The binder covered a helical face of bovine prefoldin subunit 6, where glutamates, arginines and glutamines surround a few exposed hydrophobic side chains.

Target sequence: AELIQKKLQGEVEKYQQLQKDLSKSMSGRQKLEAQLTENNIVKEELALLDGSNVVFKLLGPVLVKQELGEARATVGKRLDYITAEIKRYESQLRDLEQQSEQQRETLAQLQQEFQRAQAAKAGAPGKA

The starting antibody Fv: VH: EVQLVQSGAEVKKPGESLKISCKGSGYFFTGYKIGWVRQMPGKGLEWMGIILPFNSRTRYSPSFQGQVTISADKSITTAYLQWSSLKASDTAMYYCARSSAFIGGDPWHWGQGTLVTVSS VL: DIVMTQTPLSSPVTLGQPASISCRSSQSVDLAGLTTYLYWLQQRPGQPPRLLIYEASKRASGVPDRFSGSGAGTDFTLKISRVEAEDVGVYYCMQYLTYPYTFGGGTKVEIK

The predicted pose of the binder on its target:
Amino acid sequence: AELIQKKLQGEVEKYQQLQKDLSKSMSGRQKLEAQLTENNIVKEELALLDGSNVVFKLLGPVLVKQELGEARATVGKRLDYITAEIKRYESQLRDLEQQSEQQRETLAQLQQEFQRAQAAKAGAPGKA
Amino acid sequence: EVQLVQSGAEVKKPGESLKISCKGSGYFFTGYKIGWVRQMPGKGLEWMGIILPFNSRTRYSPSFQGQVTISADKSITTAYLQWSSLKASDTAMYYCARSSAFIGGDPWHWGQGTLVTVSS
Amino acid sequence: DIVMTQTPLSSPVTLGQPASISCRSSQSVDLAGLTTYLYWLQQRPGQPPRLLIYEASKRASGVPDRFSGSGAGTDFTLKISRVEAEDVGVYYCMQYLTYPYTFGGGTKVEIK
Repeated sequence: AELIQKKLQGEVEKYQQLQKDLSKSMSGRQKLEAQLTENNIVKEELALLDGSNVVFKLLGPVLVKQELGEARATVGKRLDYITAEIKRYESQLRDLEQQSEQQRETLAQLQQEFQRAQAAKAGAPGKA
Repeated sequence: EVQLVQSGAEVKKPGESLKISCKGSGYFFTGYKIGWVRQMPGKGLEWMGIILPFNSRTRYSPSFQGQVTISADKSITTAYLQWSSLKASDTAMYYCARSSAFIGGDPWHWGQGTLVTVSS
Repeated sequence: DIVMTQTPLSSPVTLGQPASISCRSSQSVDLAGLTTYLYWLQQRPGQPPRLLIYEASKRASGVPDRFSGSGAGTDFTLKISRVEAEDVGVYYCMQYLTYPYTFGGGTKVEIK
């Protein structure tokens, strides 16, 4: 009973940490989804321009003139990076969900064992 | 908007094989579990099994283990429920459902159902 | 497997009056006081199931506030404060703590 109670407490802590890690990873992916949307809009805007247009980028508080071909390449590289990072977060989220599911089942089993041990001790006196 | 669109109703004879489908759209398919639920005529709901399309991990409810096969094809965002040899007792409505338990915490979403009728 | 038992099997109700549905699990679906793994589903005639309540007491998006869930451990209740005609159907509880997930037997709500 004491050994089961100690193990239960440790597994609860593991589960809570998995939930924190899951929440953090979901938030990180959500930020990248927003960045993906923003950069796809920029890509579409740049695709509408021609050589007679002038493009600026924001460098801190300052606008700096940028060549159209270079702007398109920069956005393309940024989209590739964001896409790769989203895939990494997806893999991480799947692994954390699987671990969280396994941990939840472990906790449920330990909780049931603890309750049976408590019932046997606390006056289940020859229950028939 | 999340949609689960199931294949159409089937009328079959005992002993025939069958594979019904559930196509998901409006979400990142491989990130969510898909489950199959049976509802026999006039009866309640029963979980049959679930699959995670990412790695095709499946779990079956004990009474359905070995009775059906659950699979998924990520390339067309579709999950499947399959019988190698139908029985008259397989006559039922079959639902697919997507879990909420991965990204976003969304509630379970349900397909419209596929009626399978097995009679001689 | 966790067995889910619903009562009553049928609940005829006068329009505008409350309805109350009970669900009991064979073991606790509260995981160490952290989360309660209980769903309530609604199935209107001829339609697929629809999620009403998750985590025993939280309403799903788009569910009217006349639906409320309560309970803990092994005993849970779904209440409809004022039954409307559109509430006719079968209601199921479902545990999702451990696989296989299991449903209650259902409670038919009908207008008398």

Structures and outcomes alike were computed, and none was checked by experiment. Numbering is sequential along each chain, and residues without a heavy-chain or light-chain label belong to the target.

The first mutant changed heavy-chain F to L at position 54, in a starting design with no reliable pose from which to read contacts. It ranked about the same. The pose stayed uncertain, and the start remained the incumbent, the best design so far.

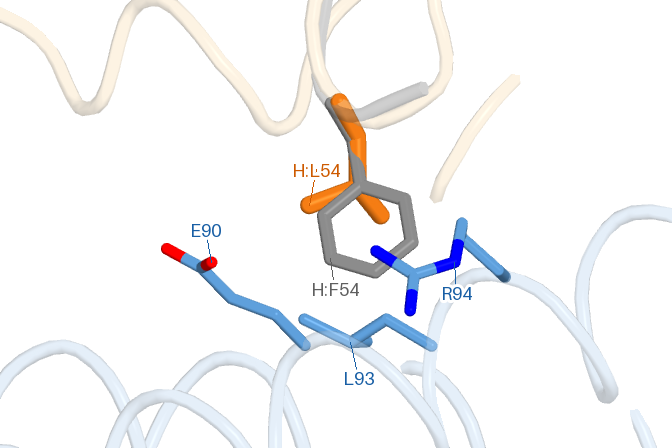
Heavy-chain F to L at position 54 near E90, L93 and R94, with the old side chain gray, the new one orange and target residues blue. Only one of the repeated predictions is pictured each time, with dashes for its possible hydrogen bonds; only those that persist from model to model count as bonds in the text.

Next came light-chain Y to S at position 96, whose contacts were equally undefined. The calculation favored it, and it became the incumbent. A pose emerged, but the serine only grazed R104, too little to explain the gain.

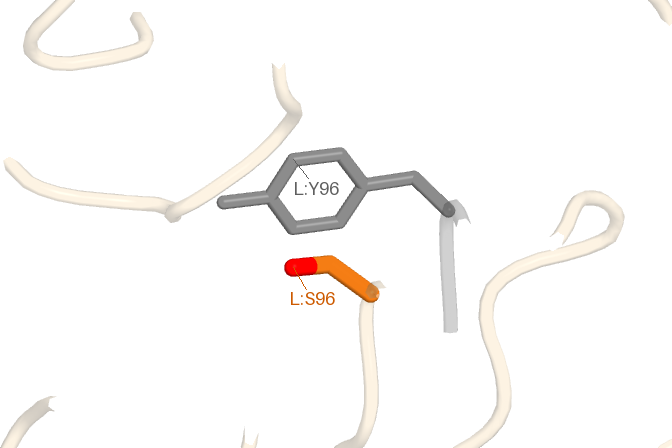
Light-chain Y to S at position 96.

The third mutant combined heavy-chain K to Y at position 33, F to L at 54 and G to P at 104 with light-chain Y to K at 99. The lysine and the glycine backbone had engaged E101, the phenylalanine had covered E90, L93 and R94, and the tyrosine had no consistent partner. The set ranked lower. Heavy-chain Y33 hydrogen-bonded to E97 and light-chain K99 paired with E101 and E105, but heavy-chain R59 left E105 and heavy-chain K74 approached the like-charged R94, possibly at a cost.

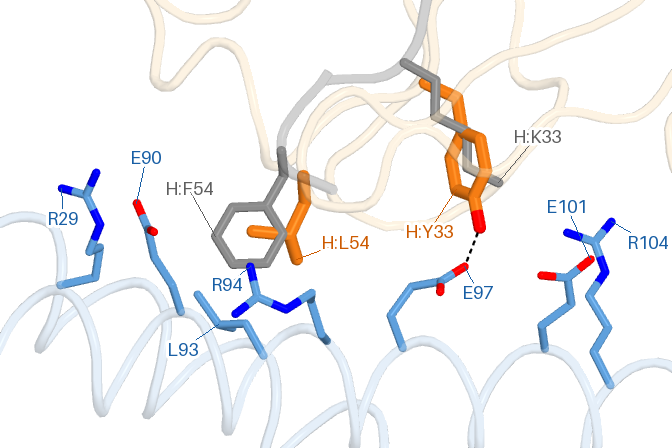
Heavy-chain F to L at position 54 and K to Y at 33, with L93, R94, E97 and E101.

Heavy-chain G to P at position 104 was then tried alone, where the backbone had bonded to E101. The ranking hardly moved. Proline, which lacks an amide hydrogen, lay against Q19 instead, and new light-chain contacts may have offset lost heavy-chain salt bridges.

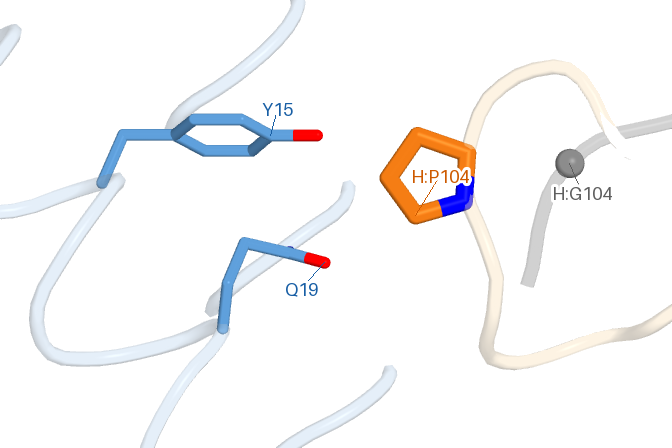
Heavy-chain G to P at position 104, with Y15 and Q19.

Light-chain Q to S at position 27 shortened a residue that brushed Q112. This was computed to be neutral. Serine brushed it too, suggesting that little depended on this contact.

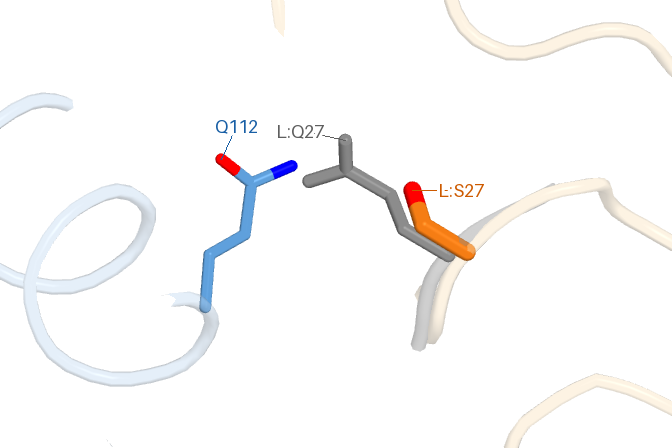
Light-chain Q to S at position 27, with Q112.

The sixth mutant made heavy-chain L to N at position 52, F to Y at 54 and I to G at 103, plus light-chain S to N at 96, beside R104. The leucine had rested on E97, the phenylalanine around L93, and the isoleucine on L22, E97 and S100. It was expected to be a weaker binder. The tyrosine hydrogen-bonded to R94, but heavy-chain N52 and G103 scarcely reached E97, so lost packing was a plausible cause.

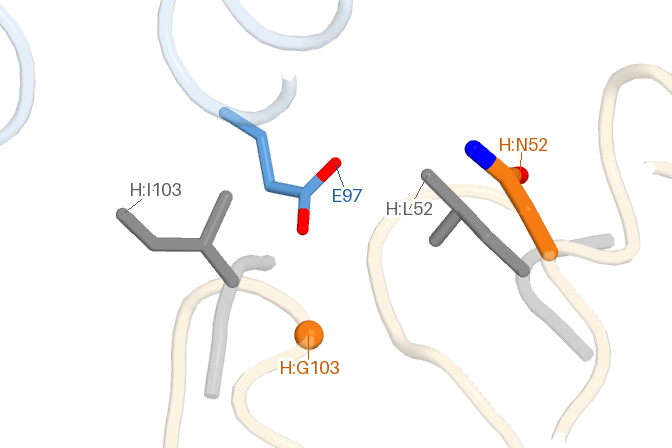
Heavy-chain I to G at position 103 and L to N at 52, with E97.

Heavy-chain G to D at position 31, where glycine had skimmed M26, came with three earlier heavy-chain mutations: K to Y at 33 and G to P at 104, both at E101 contacts, and F to L at 54, over L93. The combination ranked higher, and all four were carried forward. The aspartate formed a salt bridge with R29, the tyrosine bonded to E97, the leucine kept the old packing, and the proline had no stable contact. Pairing with R29 was a likely contributor, though this comparison alone could not assign credit.

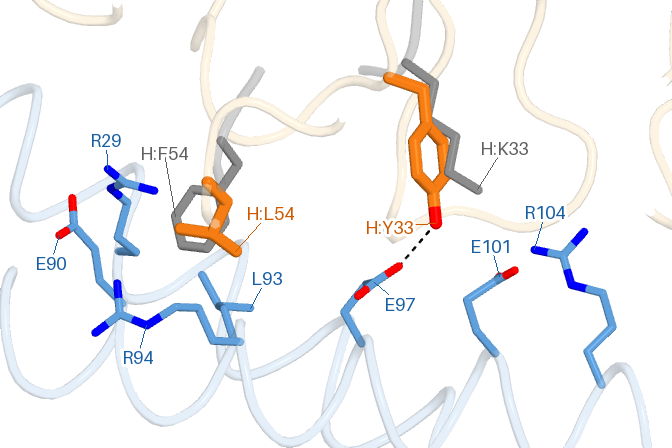
Heavy-chain F to L at position 54 and K to Y at 33, with R29, L93, R94 and E97.

Heavy-chain F to T at position 28 removed a ring lying against Q30 and E33. The calculation probably disfavored it. Threonine made only glancing contacts there, perhaps being too short to replace the ring.

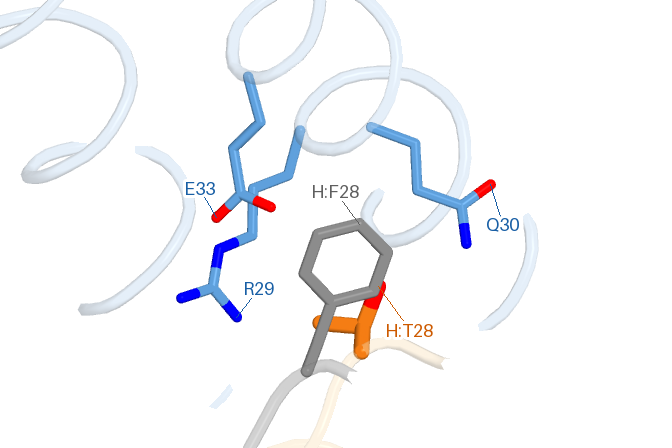
Heavy-chain F to T at position 28, with R29, Q30 and E33.

The same mutation was joined by heavy-chain Y to K at position 33 and L to N at 52, both E97 contacts, and light-chain S to G at 96, whose backbone now bonded to R104. This mutant probably ranked lower. The lysine bridged E97 and E101 but sat near R104, and that repulsion, with looser contacts from the threonine and glycine, may have outweighed the new pairs.

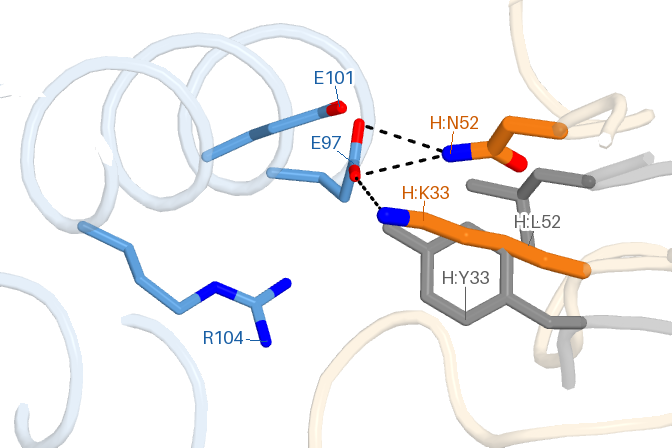
Heavy-chain Y to K at position 33 and L to N at 52, with E97, E101 and R104.

The tenth mutant altered the Q30 and L93 contacts through heavy-chain F to S at position 28 and L to M at 54. It added light-chain T to K at 35, which lacked a partner, and S to F at 96, on R104. No real change was predicted. Serine bonded to R29, methionine covered L93, R94 and E97, and the lysine stayed free. Phenylalanine kept the backbone bond to R104, so light-chain position 96 apparently did not have to be small.

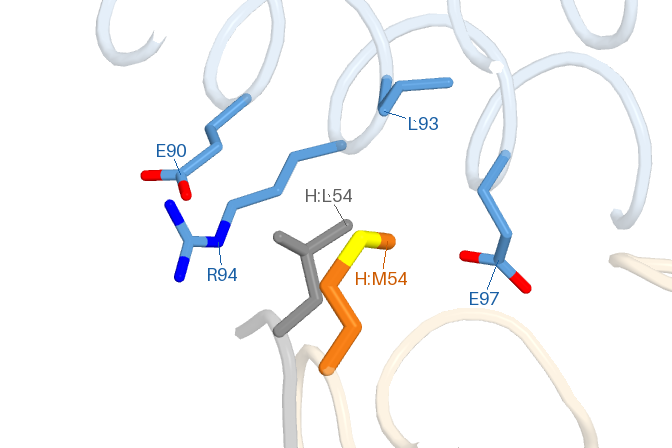
Heavy-chain L to M at position 54, with E90, L93, R94 and E97.

Heavy-chain L to N at position 52, alone this time, replaced the leucine resting on E97. It ranked level with the incumbent. The amide hydrogen-bonded to that glutamate, seemingly a fair exchange for the packing.

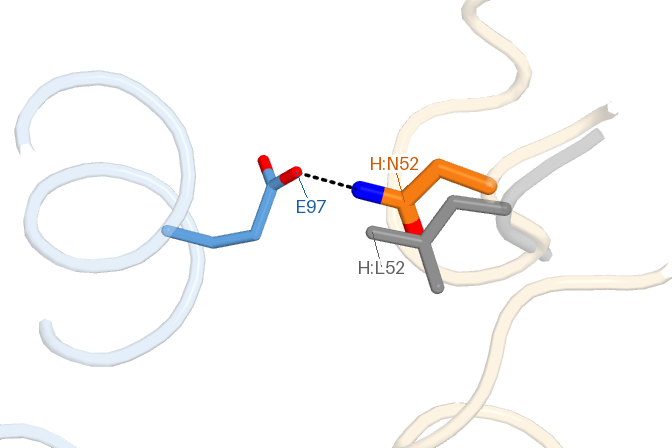
Heavy-chain L to N at position 52, with E97.

Another mutant carried heavy-chain N to Q at position 55, on R94, with I to V at 103 and P to L at 104, neither then steadily engaged. It also had light-chain L to R at 34, where leucine had covered V12, Y15 and Q16. Together they were expected to hurt. Heavy-chain L104 reached Y15 and Q19, but the arginine retained only V12, and its charge may have suited that uncharged patch poorly.

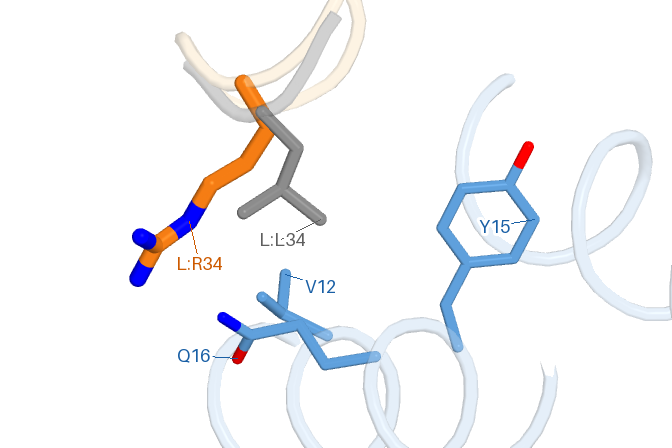
Light-chain L to R at position 34, with V12, Y15 and Q16.

Heavy-chain T to E at position 30, L to S at 52 and P to Q at 104 came with light-chain L to E at 97. The threonine had bonded to R29, the heavy-chain leucine had touched E97, the proline was free, and the light-chain leucine had grazed R104 and A108. The set was computed to be unfavorable. Although the glutamine bonded to Y15 and Q19, the serine barely reached E97, and heavy-chain E30 paired with R29 while approaching E90, a possible repulsion.

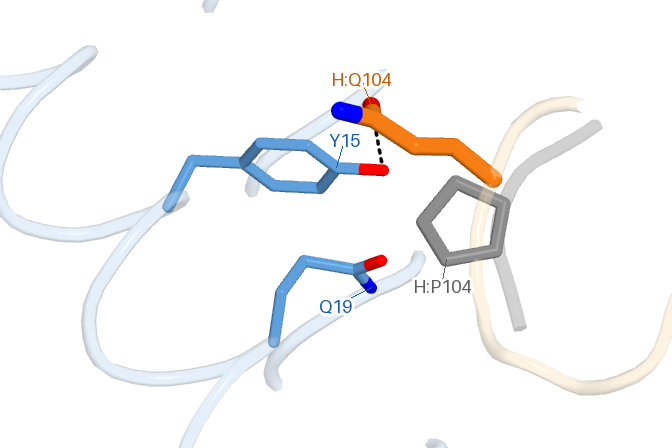
Heavy-chain P to Q at position 104, with Y15 and Q19.

Light-chain Y to K at position 99 was next tried alone, replacing a tyrosine that still had no regular partner. The mutant was expected to be a stronger binder and became the incumbent. The lysine formed a salt bridge with E101, apparently worth more than its proximity to R104 cost, and light-chain L31 and L97 gained contacts with R104. This design differed from the lower-ranked third mutant only by heavy-chain D31, which showed that the aspartate mattered in this background.

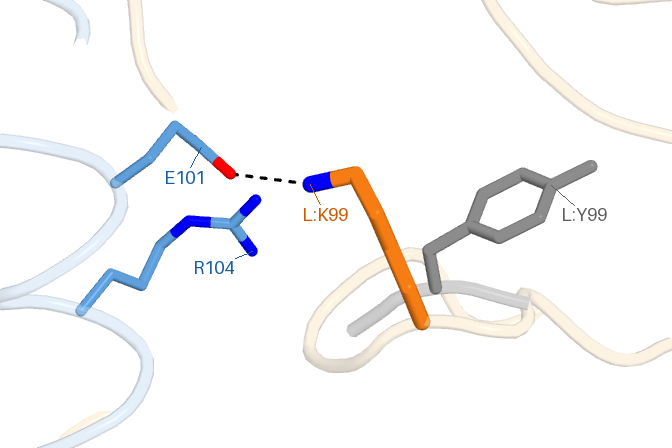
Light-chain Y to K at position 99, with E101 and R104.

The following mutant combined heavy-chain F to S at position 28, L to F at 54 and N to S at 55 with light-chain S to F at 96. The first site by now only skirted Q30 and E33, the next two lay on R94, and the last bonded to R104. The calculation was indifferent. Heavy-chain S28 lost touch with the target, but the R94 and R104 contacts survived, which probably explained the tie.

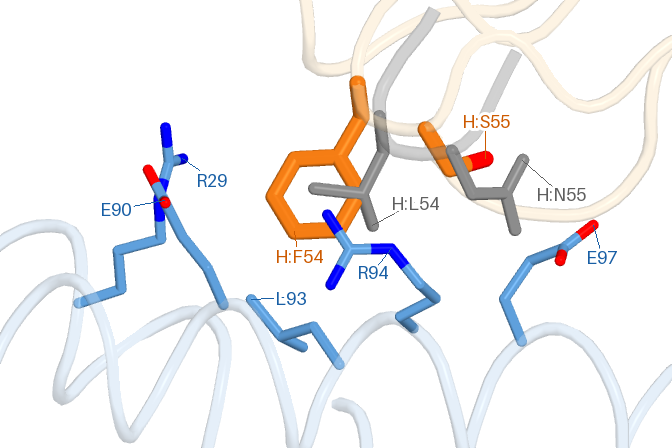
Heavy-chain L to F at position 54 and N to S at 55, with R29, E90, L93 and R94.

Heavy-chain F to T at position 28 was retested alone, with the ring only loosely against Q30 and E33. It ranked about equal. Threonine grazed R29, and presumably there was less packing to lose than before.

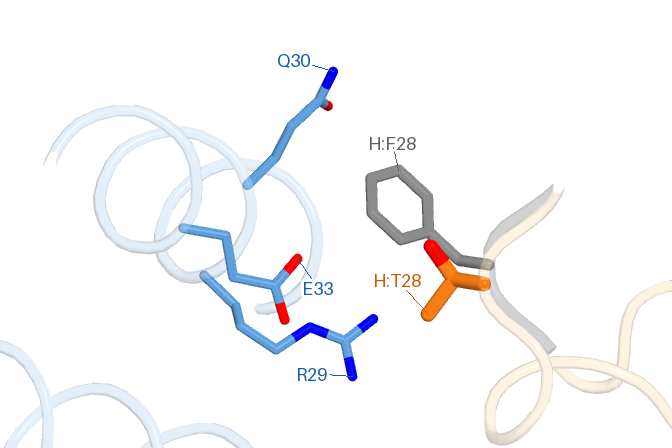
Heavy-chain F to T at position 28, with R29, Q30 and E33.

That mutation was also combined with heavy-chain N to S at position 55, on R94, and light-chain A to G at 56, which had no partner, and Y to I at 101, at the edge of R104. The ranking was essentially unchanged. Serine still lay on R94 and neither new light-chain residue held a contact, consistent with tolerant sites.

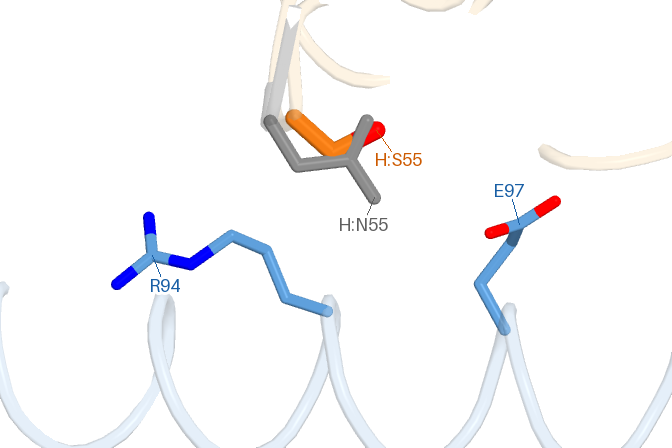
Heavy-chain N to S at position 55, with R94 and E97.

The best design was therefore the fourteenth mutant, carrying heavy-chain D31, Y33, L54 and P104 and light-chain S96 and K99. It ranked far above the start, with an interface predicted at moderate confidence.

Its sequence: VH: EVQLVQSGAEVKKPGESLKISCKGSGYFFTDYYIGWVRQMPGKGLEWMGIILPLNSRTRYSPSFQGQVTISADKSITTAYLQWSSLKASDTAMYYCARSSAFIPGDPWHWGQGTLVTVSS VL: DIVMTQTPLSSPVTLGQPASISCRSSQSVDLAGLTTYLYWLQQRPGQPPRLLIYEASKRASGVPDRFSGSGAGTDFTLKISRVEAEDVGVYYCMQSLTKPYTFGGGTKVEIK

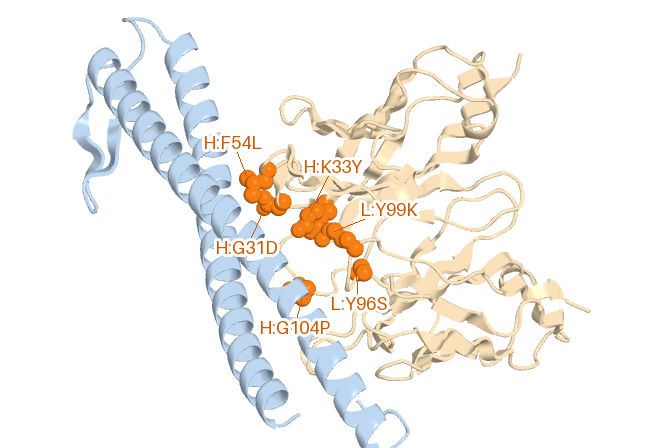
The final complex, with the target pale blue, the binder pale orange and side chains that differ from the start as orange spheres.

The predictions most clearly favored matched charges: an acid at heavy-chain 31 for R29 and a base at light-chain 99 for E101. Heavy-chain R57 and R59 added salt bridges to E97 and E105, and heavy-chain Y33 donated a hydrogen bond to E97. Hydrophobic packing came from heavy-chain 54 on L93 and R94, where leucine, phenylalanine and methionine all appeared acceptable, from heavy-chain F102 on L22, M26 and L93, and from light-chain L31 and L34 around Y15. Light-chain 96 held R104 through its backbone, with serine favored over the original tyrosine. The changes to avoid, inferred only from combined mutations, were stripping several hydrophobic side chains around E97 at once, charging light-chain 34, and placing an acid near E90.